# Nanobody design against Fluviicola aspartate decarboxylase

The target is aspartate decarboxylase from Fluviicola, possibly a single domain of it, and the binder is a 120-residue nanobody. All structures and binding outcomes here are computed predictions, not measurements.

Target: MINLLKSKIQELVVSESSLDYPGSISLPIELIRMANLTEFEQVFVNNKTSGARISTYVVLSKQNGFVSLNGAASHHFKKGDIIHVLSYRMVDEAEAPRFRPTLVRANDKNEVIEAIPYFI

Starting binder: QVKLQQSGGGLVQPGGSLRLSCAASESISSFKTMGWYRQAPGNQRELVATIFNDGFTYYADSVKGRFTISRDNAKNTVYLQMNNLEPGDTAVYYCNLLGGPDDPYRSGYWGQGTQVTVSS

Folding the sequences together gives this model.
């Protein structure tokens, strides 16, 4: 078994950073579904703006286009930061050559503009 | 290998309607998502609409309220109903199936493309 990229969301813009909620990343249902993610799934969040990287879990955002970093995660992110969200899956090594991640690109309103598997 | 055969495109006047069809050689009910993309000359391919196996749908903002994605599992066919067409809808439209039974994380299957032209 090896750990392979399962999903990647590129170019999200942080809408809010809040200490008042449990540590998580809030994503709109559209992004969760299109990126083949599940609520409470572990993800890594890369801050393209600052270079920070964290591990957290996904929760559902109440608003379309609204992406927030919550709890202690908020110390590493601010409104307007550009981020990527990645999830990984354990895959049997025999299946690895045929495994393809789901790749999603977003616009500056956090709307999905591309959602197809890409070869890495 | 699943093969996708597209039909239903053509030339229409602004305000007109077309229905695109995408017939699969195998059952579509076992795929996670079915979708429509379009590409105009000189532009990147863009996602138009997606339907999930549980009925959740996604529409690009530029087509929301005008286009409807649907499927007929008995006929193994995905449809895109396009109403109130505008010159900006002129493109080659591609259907796509993702997350099939053989490899749910693999690149999907693509139709051959169907030209839609909206012109007076």
């Amino acid at each position: 078994m090896i750990n392979l990229l399962k999903s990647k969301i590129q170019e999200l813009v942080v809408s809010e950073s809040s200490l008042d909620y449990p540590g998580s990343i809030s994503l709109p249902i559209e992004l969760i579904r299109m990126a083949n993610l599940t609520e409470f799934e572990q993800v890594f969040v890369n801050n393209k703006t600052s270079g920070a990287r964290i591990s957290t879990y996904v929760v559902l955002s109440k608003q379309n286009g609204f992406v927030s970093l919550n709890g202690a995660a908020s110390h590493h992110f601010k409104k307007g930061d550009i981020i990527h969200v990645l999830s990984y899956r354990m895959v049997d090594e025999a299946e690895a050559p045929r495994f393809r991640p789901t790749l999603v690109r977003a616009n500056d309103k956090n709307e999905v503009i591309e959602a197809i598997p890409y070869f890495i | 290998q699943v093969k996708l055969q597209q039909s239903g495109g053509g030339l229409v006047q602004p305000g007109g309607s077309l229905r695109l069809s995408c017939a699969a050689s195998e059952s579509i009910s076992s795929f996670k998502t079915m979708g429509w993309y379009r590409q105009a000359p000189g532009n990147q391919r863009e996602l138009v609409a997606t339907i999930f196996n549980d009925g959740f749908t996604y529409y690009a903002d530029s087509v929301k309220g005008r286009f409807t994605i649907s499927r007929d599992n008995a006929k193994n066919t995905v449809y895109l109903q396009m109403n109130n067409l505008e010159p900006g809808d002129t493109a080659v439209y591609y259907c796509n199936l993702l997350g099939g039974p053989d490899d749910p994380y693999r690149s999907g299957y693509w139709g051959q493309g169907t030209q839609v032209t909206v012109s007076s």

Numbering is sequential along each chain and follows no antibody scheme.

The site spans a target helix carrying Ile29, Glu30, Arg33 and Met34, the stretch from Val112 to Pro117, and a patch around Arg89 and Phe99. The binder's CDR2 covers the helix, its framework Tyr37 hydrogen-bonds to the backbone of target Ala115, and CDR3 reaches the patch. The starting binder is the current lead until a variant improves on it.

## 1. Asp54Val, Phe56Leu and Tyr58Glu

Once Asp54Val, Phe56Leu and Tyr58Glu are made in CDR2, the predicted interaction is severely undermined. In the current lead, Asp54 forms a salt bridge with target Arg33, Phe56 rests on target Ile29 and Arg33, and Tyr58 covers target Glu30, Met34 and Val112. The variant has no reliable pose. Losing a charge pair and two rings could each contribute.

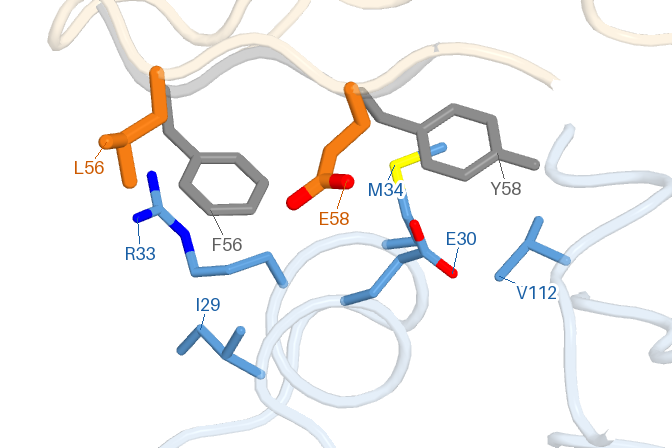
Tyr58Glu and Phe56Leu, overlaid on the earlier pose near target Ile29, Glu30 and Arg33, with old side chains gray, new ones orange and target residues blue. Only one of the repeated predictions is pictured each time, with dashes for its possible hydrogen bonds; the text goes by what most predictions agree on, which may be fewer bonds.

## 2. Pro104Ile

Pro104Ile renders the binder neither more nor less potent in the prediction. This CDR3 proline has no stable contact. Isoleucine reaches target Phe99, but binder Tyr105 loses its contact there, so the exchange may cancel out. The mutation is not kept.

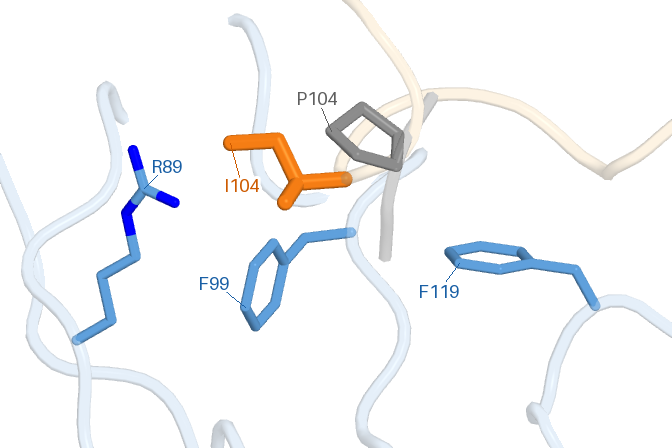
Pro104Ile near target Arg89, Phe99 and Phe119.

## 3. Asp54Glu, Tyr58His and Tyr105Ile

Against the target, the Asp54Glu, Tyr58His and Tyr105Ile variant is predicted to perform worse than the current lead. Its placement is uncertain. Glutamate lengthens the partner of target Arg33, histidine shrinks the ring over target Val112, and isoleucine cannot supply Tyr105's hydrogen bond to target Arg89. Their effects cannot be separated.

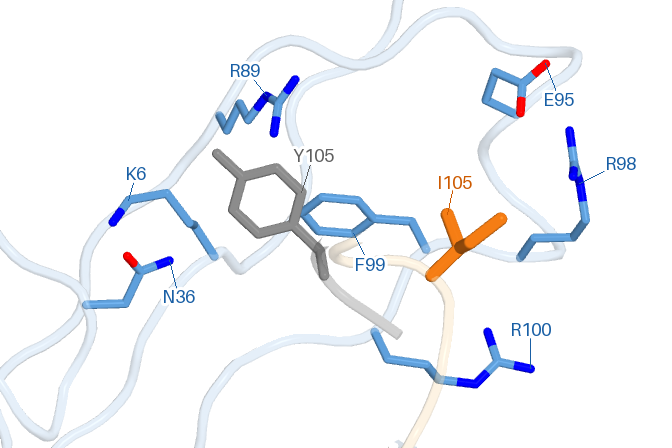
Tyr105Ile, overlaid on the earlier pose near target Arg89 and Phe99.

## 4. Phe56Val

Phe56Val leaves a far weaker predicted binder. This mutation alone is enough to lose a dependable pose. Valine is hydrophobic but short, which suggests that target Ile29 and the aliphatic stem of Arg33 need the ring's broad surface.

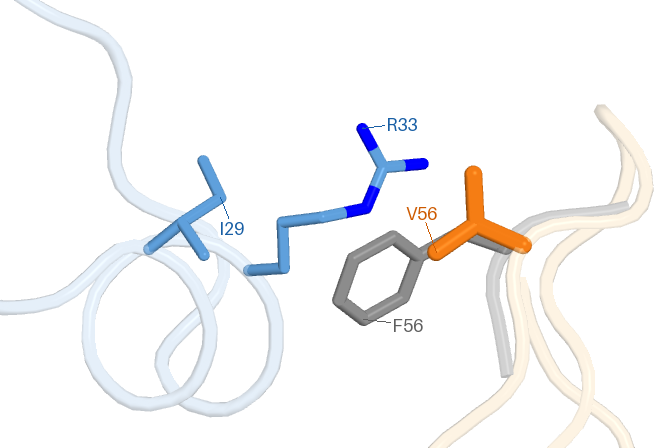
Phe56Val beside target Ile29 and Arg33.

## 5. Phe52Met, Phe56Leu and Gly108Val

With Phe52Met, Phe56Leu and Gly108Val, the binder is expected to hold the target far less firmly. Phe52 lies against target Arg33 and Met34 in the current lead, while Gly108 in CDR3 has no lasting contact. No convincing pose emerges. Removing two rings from the helix is a plausible cause, though valine may also restrict CDR3.

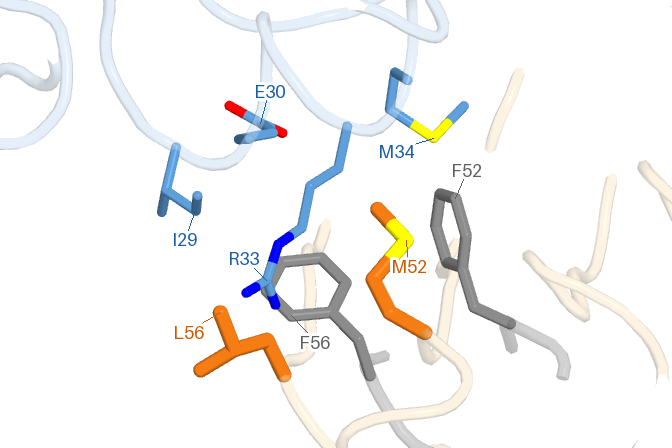
Phe52Met and Phe56Leu beside target Ile29, Arg33 and Met34.

## 6. Pro101Ile

If you make Pro101Ile, predicted binding stays about the same. Neither residue engages the target consistently at this CDR3 position. Binder Tyr105 gains contact with target Glu95, while binder Tyr58 loses target Met34. The mutation is dropped.

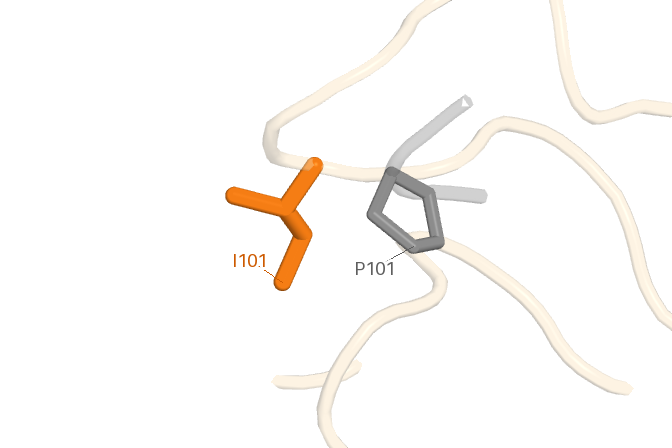
Pro101Ile, with the old binder overlaid on the new pose and no target residue close enough to draw.

## 7. Phe56Leu, Tyr58Arg and Leu98Glu

Once Phe56Leu, Tyr58Arg and Leu98Glu are made, the modelled interaction is greatly weakened. The variant cannot be placed with confidence. Besides removing two CDR2 rings, it puts a charge where CDR3 Leu98 meets target Pro117, a nonpolar surface that probably suits leucine better.

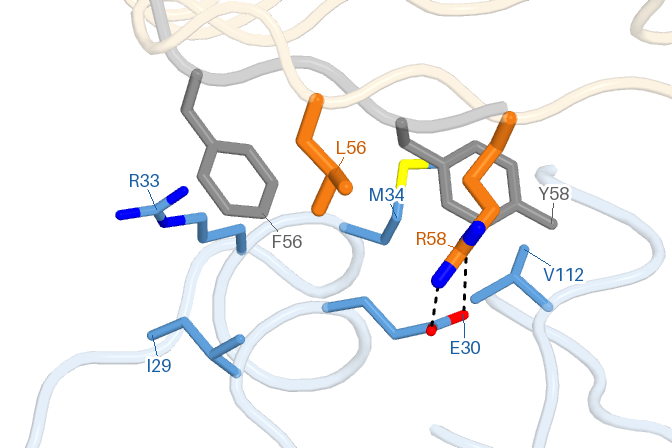
Tyr58Arg and Phe56Leu near target Ile29, Glu30, Arg33 and Val112.

## 8. Phe52Pro, Asp54Glu and Tyr58Lys

Phe52Pro, Asp54Glu and Tyr58Lys render the binder much less potent in the prediction. Its pose is unresolved. Proline removes the ring over target Met34 and may distort CDR2, while lysine is a poor substitute for tyrosine's flat face. No single mutation can be blamed.

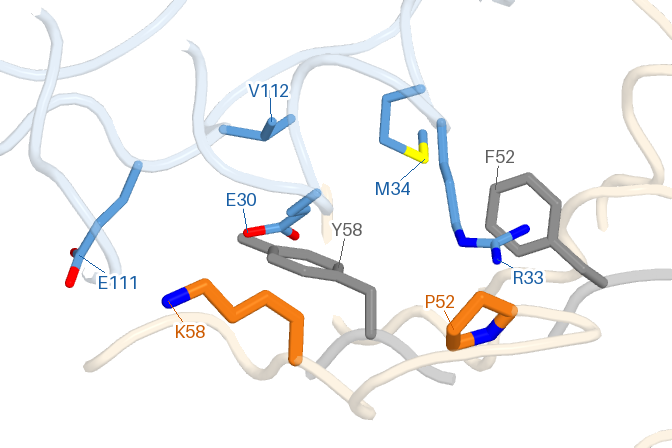
Tyr58Lys and Phe52Pro near target Glu30, Arg33, Met34 and Val112.

## 9. Pro104Ile, Tyr105Thr and Arg106Gln

Against the target, the Pro104Ile, Tyr105Thr and Arg106Gln variant is predicted to outperform the current lead. The pose shifts. Ile104 meets target Glu95, and Thr105 trades tyrosine's contacts with target Arg89 and Phe99 for Arg98. Where Arg106 only grazes target Arg98 and Arg100, Gln106 lies against target Phe99 and hydrogen-bonds to the Arg100 backbone.

A neutral amide may sit more comfortably beside these arginines. Pro104Ile alone makes little difference, so the gain appears to need at least one of the other mutations. All three carry forward.

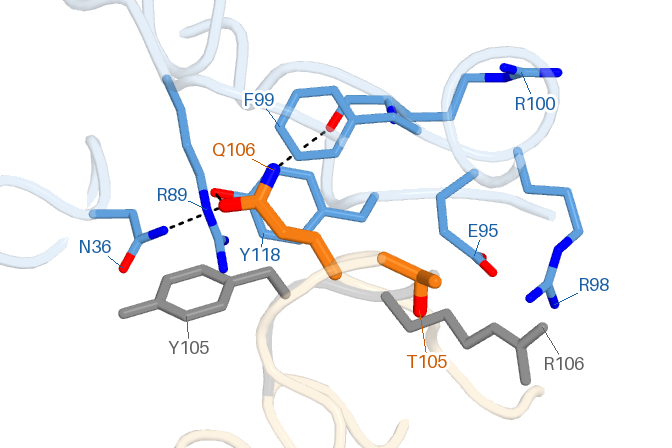
Tyr105Thr and Arg106Gln near target Arg98, Phe99 and Arg100, with the old binder overlaid on the new pose.

## 10. Ile104Asp and Gln106Ala

Ile104Asp and Gln106Ala leave a much weaker predicted binder. Asp104 scarcely reaches target Glu95, whose like charge may repel it. Ala106 keeps contact with target Phe99 but loses the hydrogen bond to Arg100. A new salt bridge from binder Asp103 to target Arg89 does not compensate.

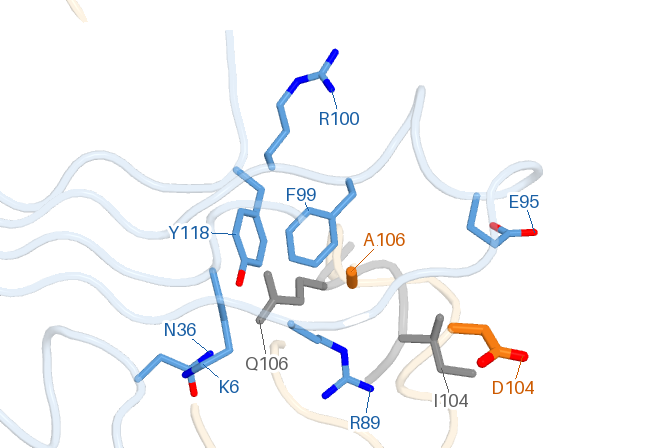
Gln106Ala and Ile104Asp near target Glu95, Phe99 and Arg100.

## 11. Gln106Glu

With Gln106Glu, the binder is expected to hold the target much less firmly. Glutamate loses target Phe99 and the backbone hydrogen bond, and only brushes Arg100. Binder Ile104 gains target Arg98, but binder Trp110 loses target Pro117. The two side chains are nearly the same size, so the amide's ability to donate a hydrogen bond may matter.

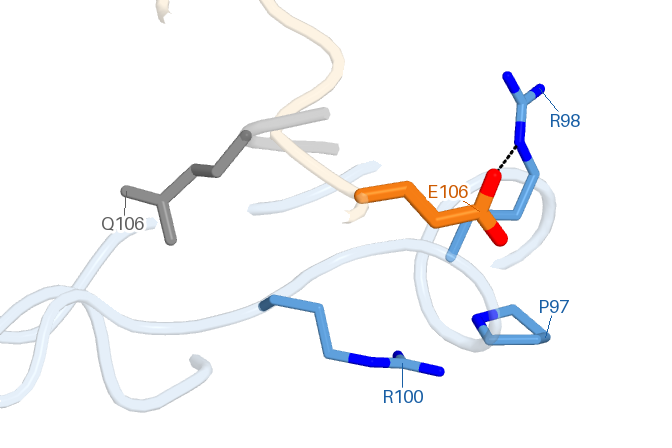
Gln106Glu near target Arg98 and Arg100, with the old binder overlaid on the new pose.

## 12. Ile104Ser and Gln106Arg

If you make Ile104Ser and Gln106Arg, predicted binding goes down. Ser104 exchanges packing against target Glu95 for a backbone hydrogen bond with Arg98. Arg106 leaves target Phe99 and Arg100, forming a salt bridge with Glu95 and touching Ile120. Binder Trp110 loses target Pro117 and Phe119, so lost packing may outweigh the new polar bonds.

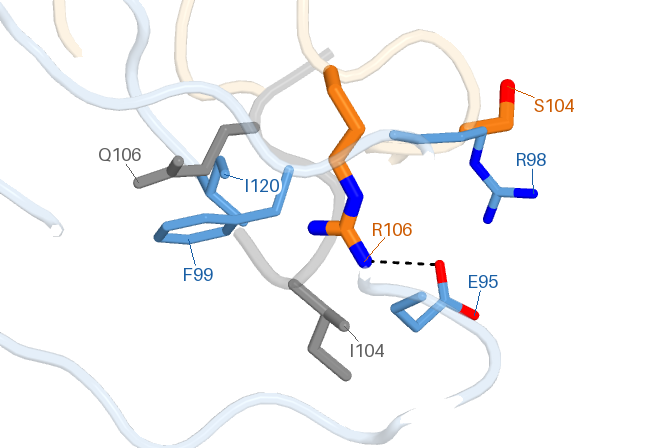
Gln106Arg and Ile104Ser near target Glu95, Arg98 and Ile120, with the old binder overlaid on the new pose.

## 13. Ser107Val

Once Ser107Val is made, the predicted interaction is strengthened. Serine skims target Arg98 and Tyr118, and valine has no persistent contact, so local contacts do not explain the gain. The pose shifts: framework Tyr37 moves from target Pro117 to Glu114, framework Arg45 forms a salt bridge with that glutamate, and framework Leu47 meets target Val112. Binder Phe56 and Gln106 lose target Glu30 and Phe99, respectively. Branched valine may act by reshaping CDR3, and it joins the current lead.

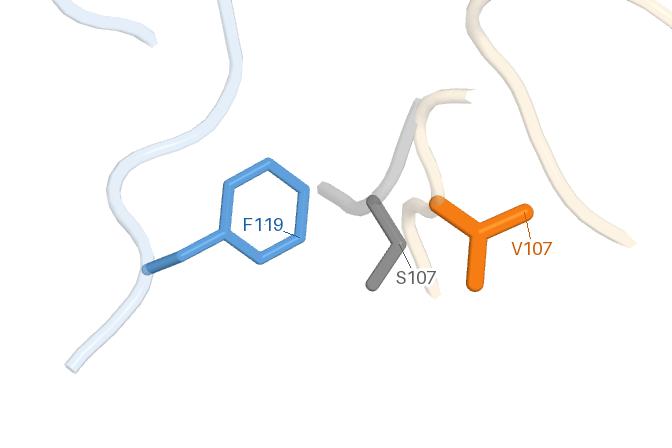
Ser107Val near target Phe119, with the old binder overlaid on the new pose.

## 14. Gln106Arg

Gln106Arg renders the binder less potent in the prediction. In the current lead, Gln106 rests against target Pro117. Arginine gives this up and hydrogen-bonds to target Asn36 and Thr102. Its length and charge may fit poorly near target Arg100, despite those bonds.

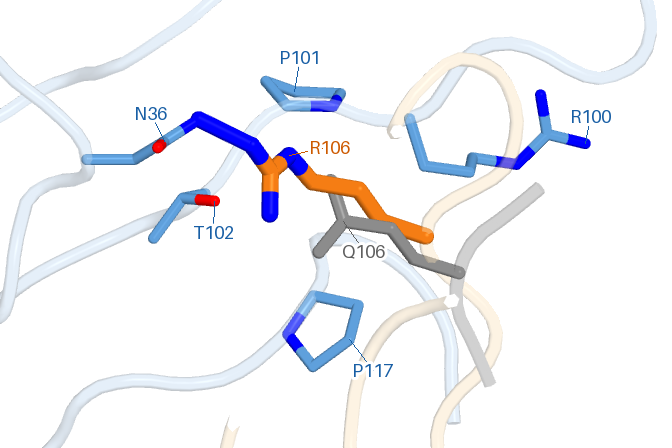
Gln106Arg near target Asn36, Arg100, Thr102 and Pro117.

## 15. Lys32Ala, Phe56Ile and Ile104His

Against the target, the Lys32Ala, Phe56Ile and Ile104His variant is predicted to perform far worse than the current lead. No trustworthy pose is found. Alanine cannot make the hydrogen bond from CDR1 Lys32 to target Asn36, and histidine replaces an isoleucine nestled among target Glu95, Arg98 and Phe99. Losing the Phe56 ring might suffice, as trial 4 suggests.

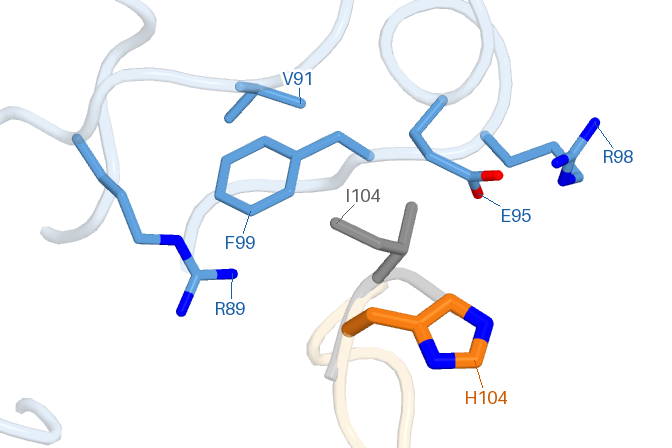
Ile104His near target Glu95, Arg98 and Phe99.

## 16. Lys32Arg and Gly108Ala

Lys32Arg and Gly108Ala leave a stronger predicted binder. Arg32 replaces lysine's hydrogen bond to target Asn36 with packing, and bonds to the backbone of target Arg33 and Met34. Its guanidinium group is well suited to carbonyls at a helix end. Ala108 adds a methyl group against target Pro117. Binder Asp103 gains a salt bridge to target Arg89, while binder Arg45 loses its own to target Glu114. Both mutations are kept, with their separate contributions unknown.

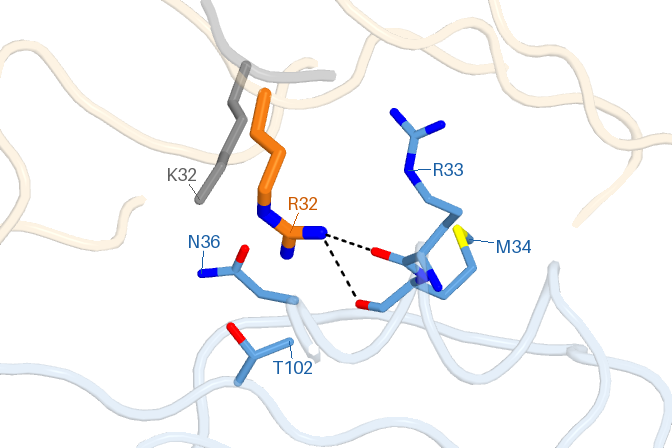
Lys32Arg near target Arg33, Met34 and Asn36.

## What this target wants

The best design carries Lys32Arg, Pro104Ile, Tyr105Thr, Arg106Gln, Ser107Val and Gly108Ala. It has a confidently modelled interface and is predicted to bind far better than the starting binder.

Final binder: QVKLQQSGGGLVQPGGSLRLSCAASESISSFRTMGWYRQAPGNQRELVATIFNDGFTYYADSVKGRFTISRDNAKNTVYLQMNNLEPGDTAVYYCNLLGGPDDITQVAYWGQGTQVTVSS

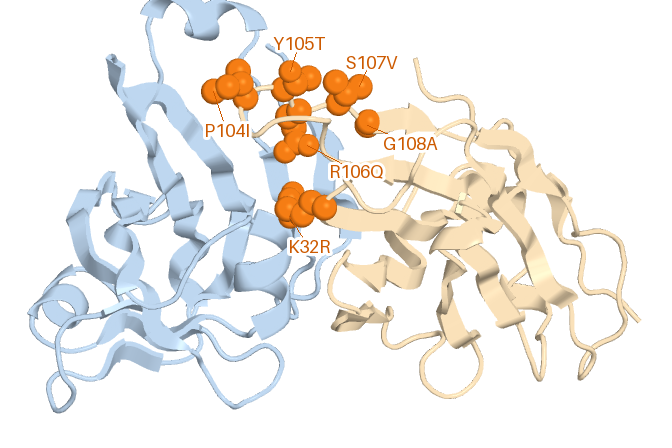
The final complex, with the target pale blue, the binder pale orange and side chains that differ from the start as orange spheres.

On the target helix, the predictions favor binder Phe52, Phe56 and Tyr58, with Asp54 paired to target Arg33 and Arg32 bonding to the backbone. Of these, only Phe56 is tested alone. Along target Val112 to Pro117, the favored design uses framework Tyr37 and Leu47 for packing and backbone hydrogen bonds, with nonpolar Leu98 and Ala108 against target Pro117.

In CDR3, binder Asp102 and Asp103 pair with target Arg98 and Arg89, respectively. The predictions favor hydrophobic Ile104 by target Phe99, small polar Thr105 bonding to target Arg98, neutral Gln106 bonding to target Thr102, and Val107, probably for loop shape. They argue against stripping CDR2 of its rings, placing a charge at binder position 106, or trading packing for extra polar bonds.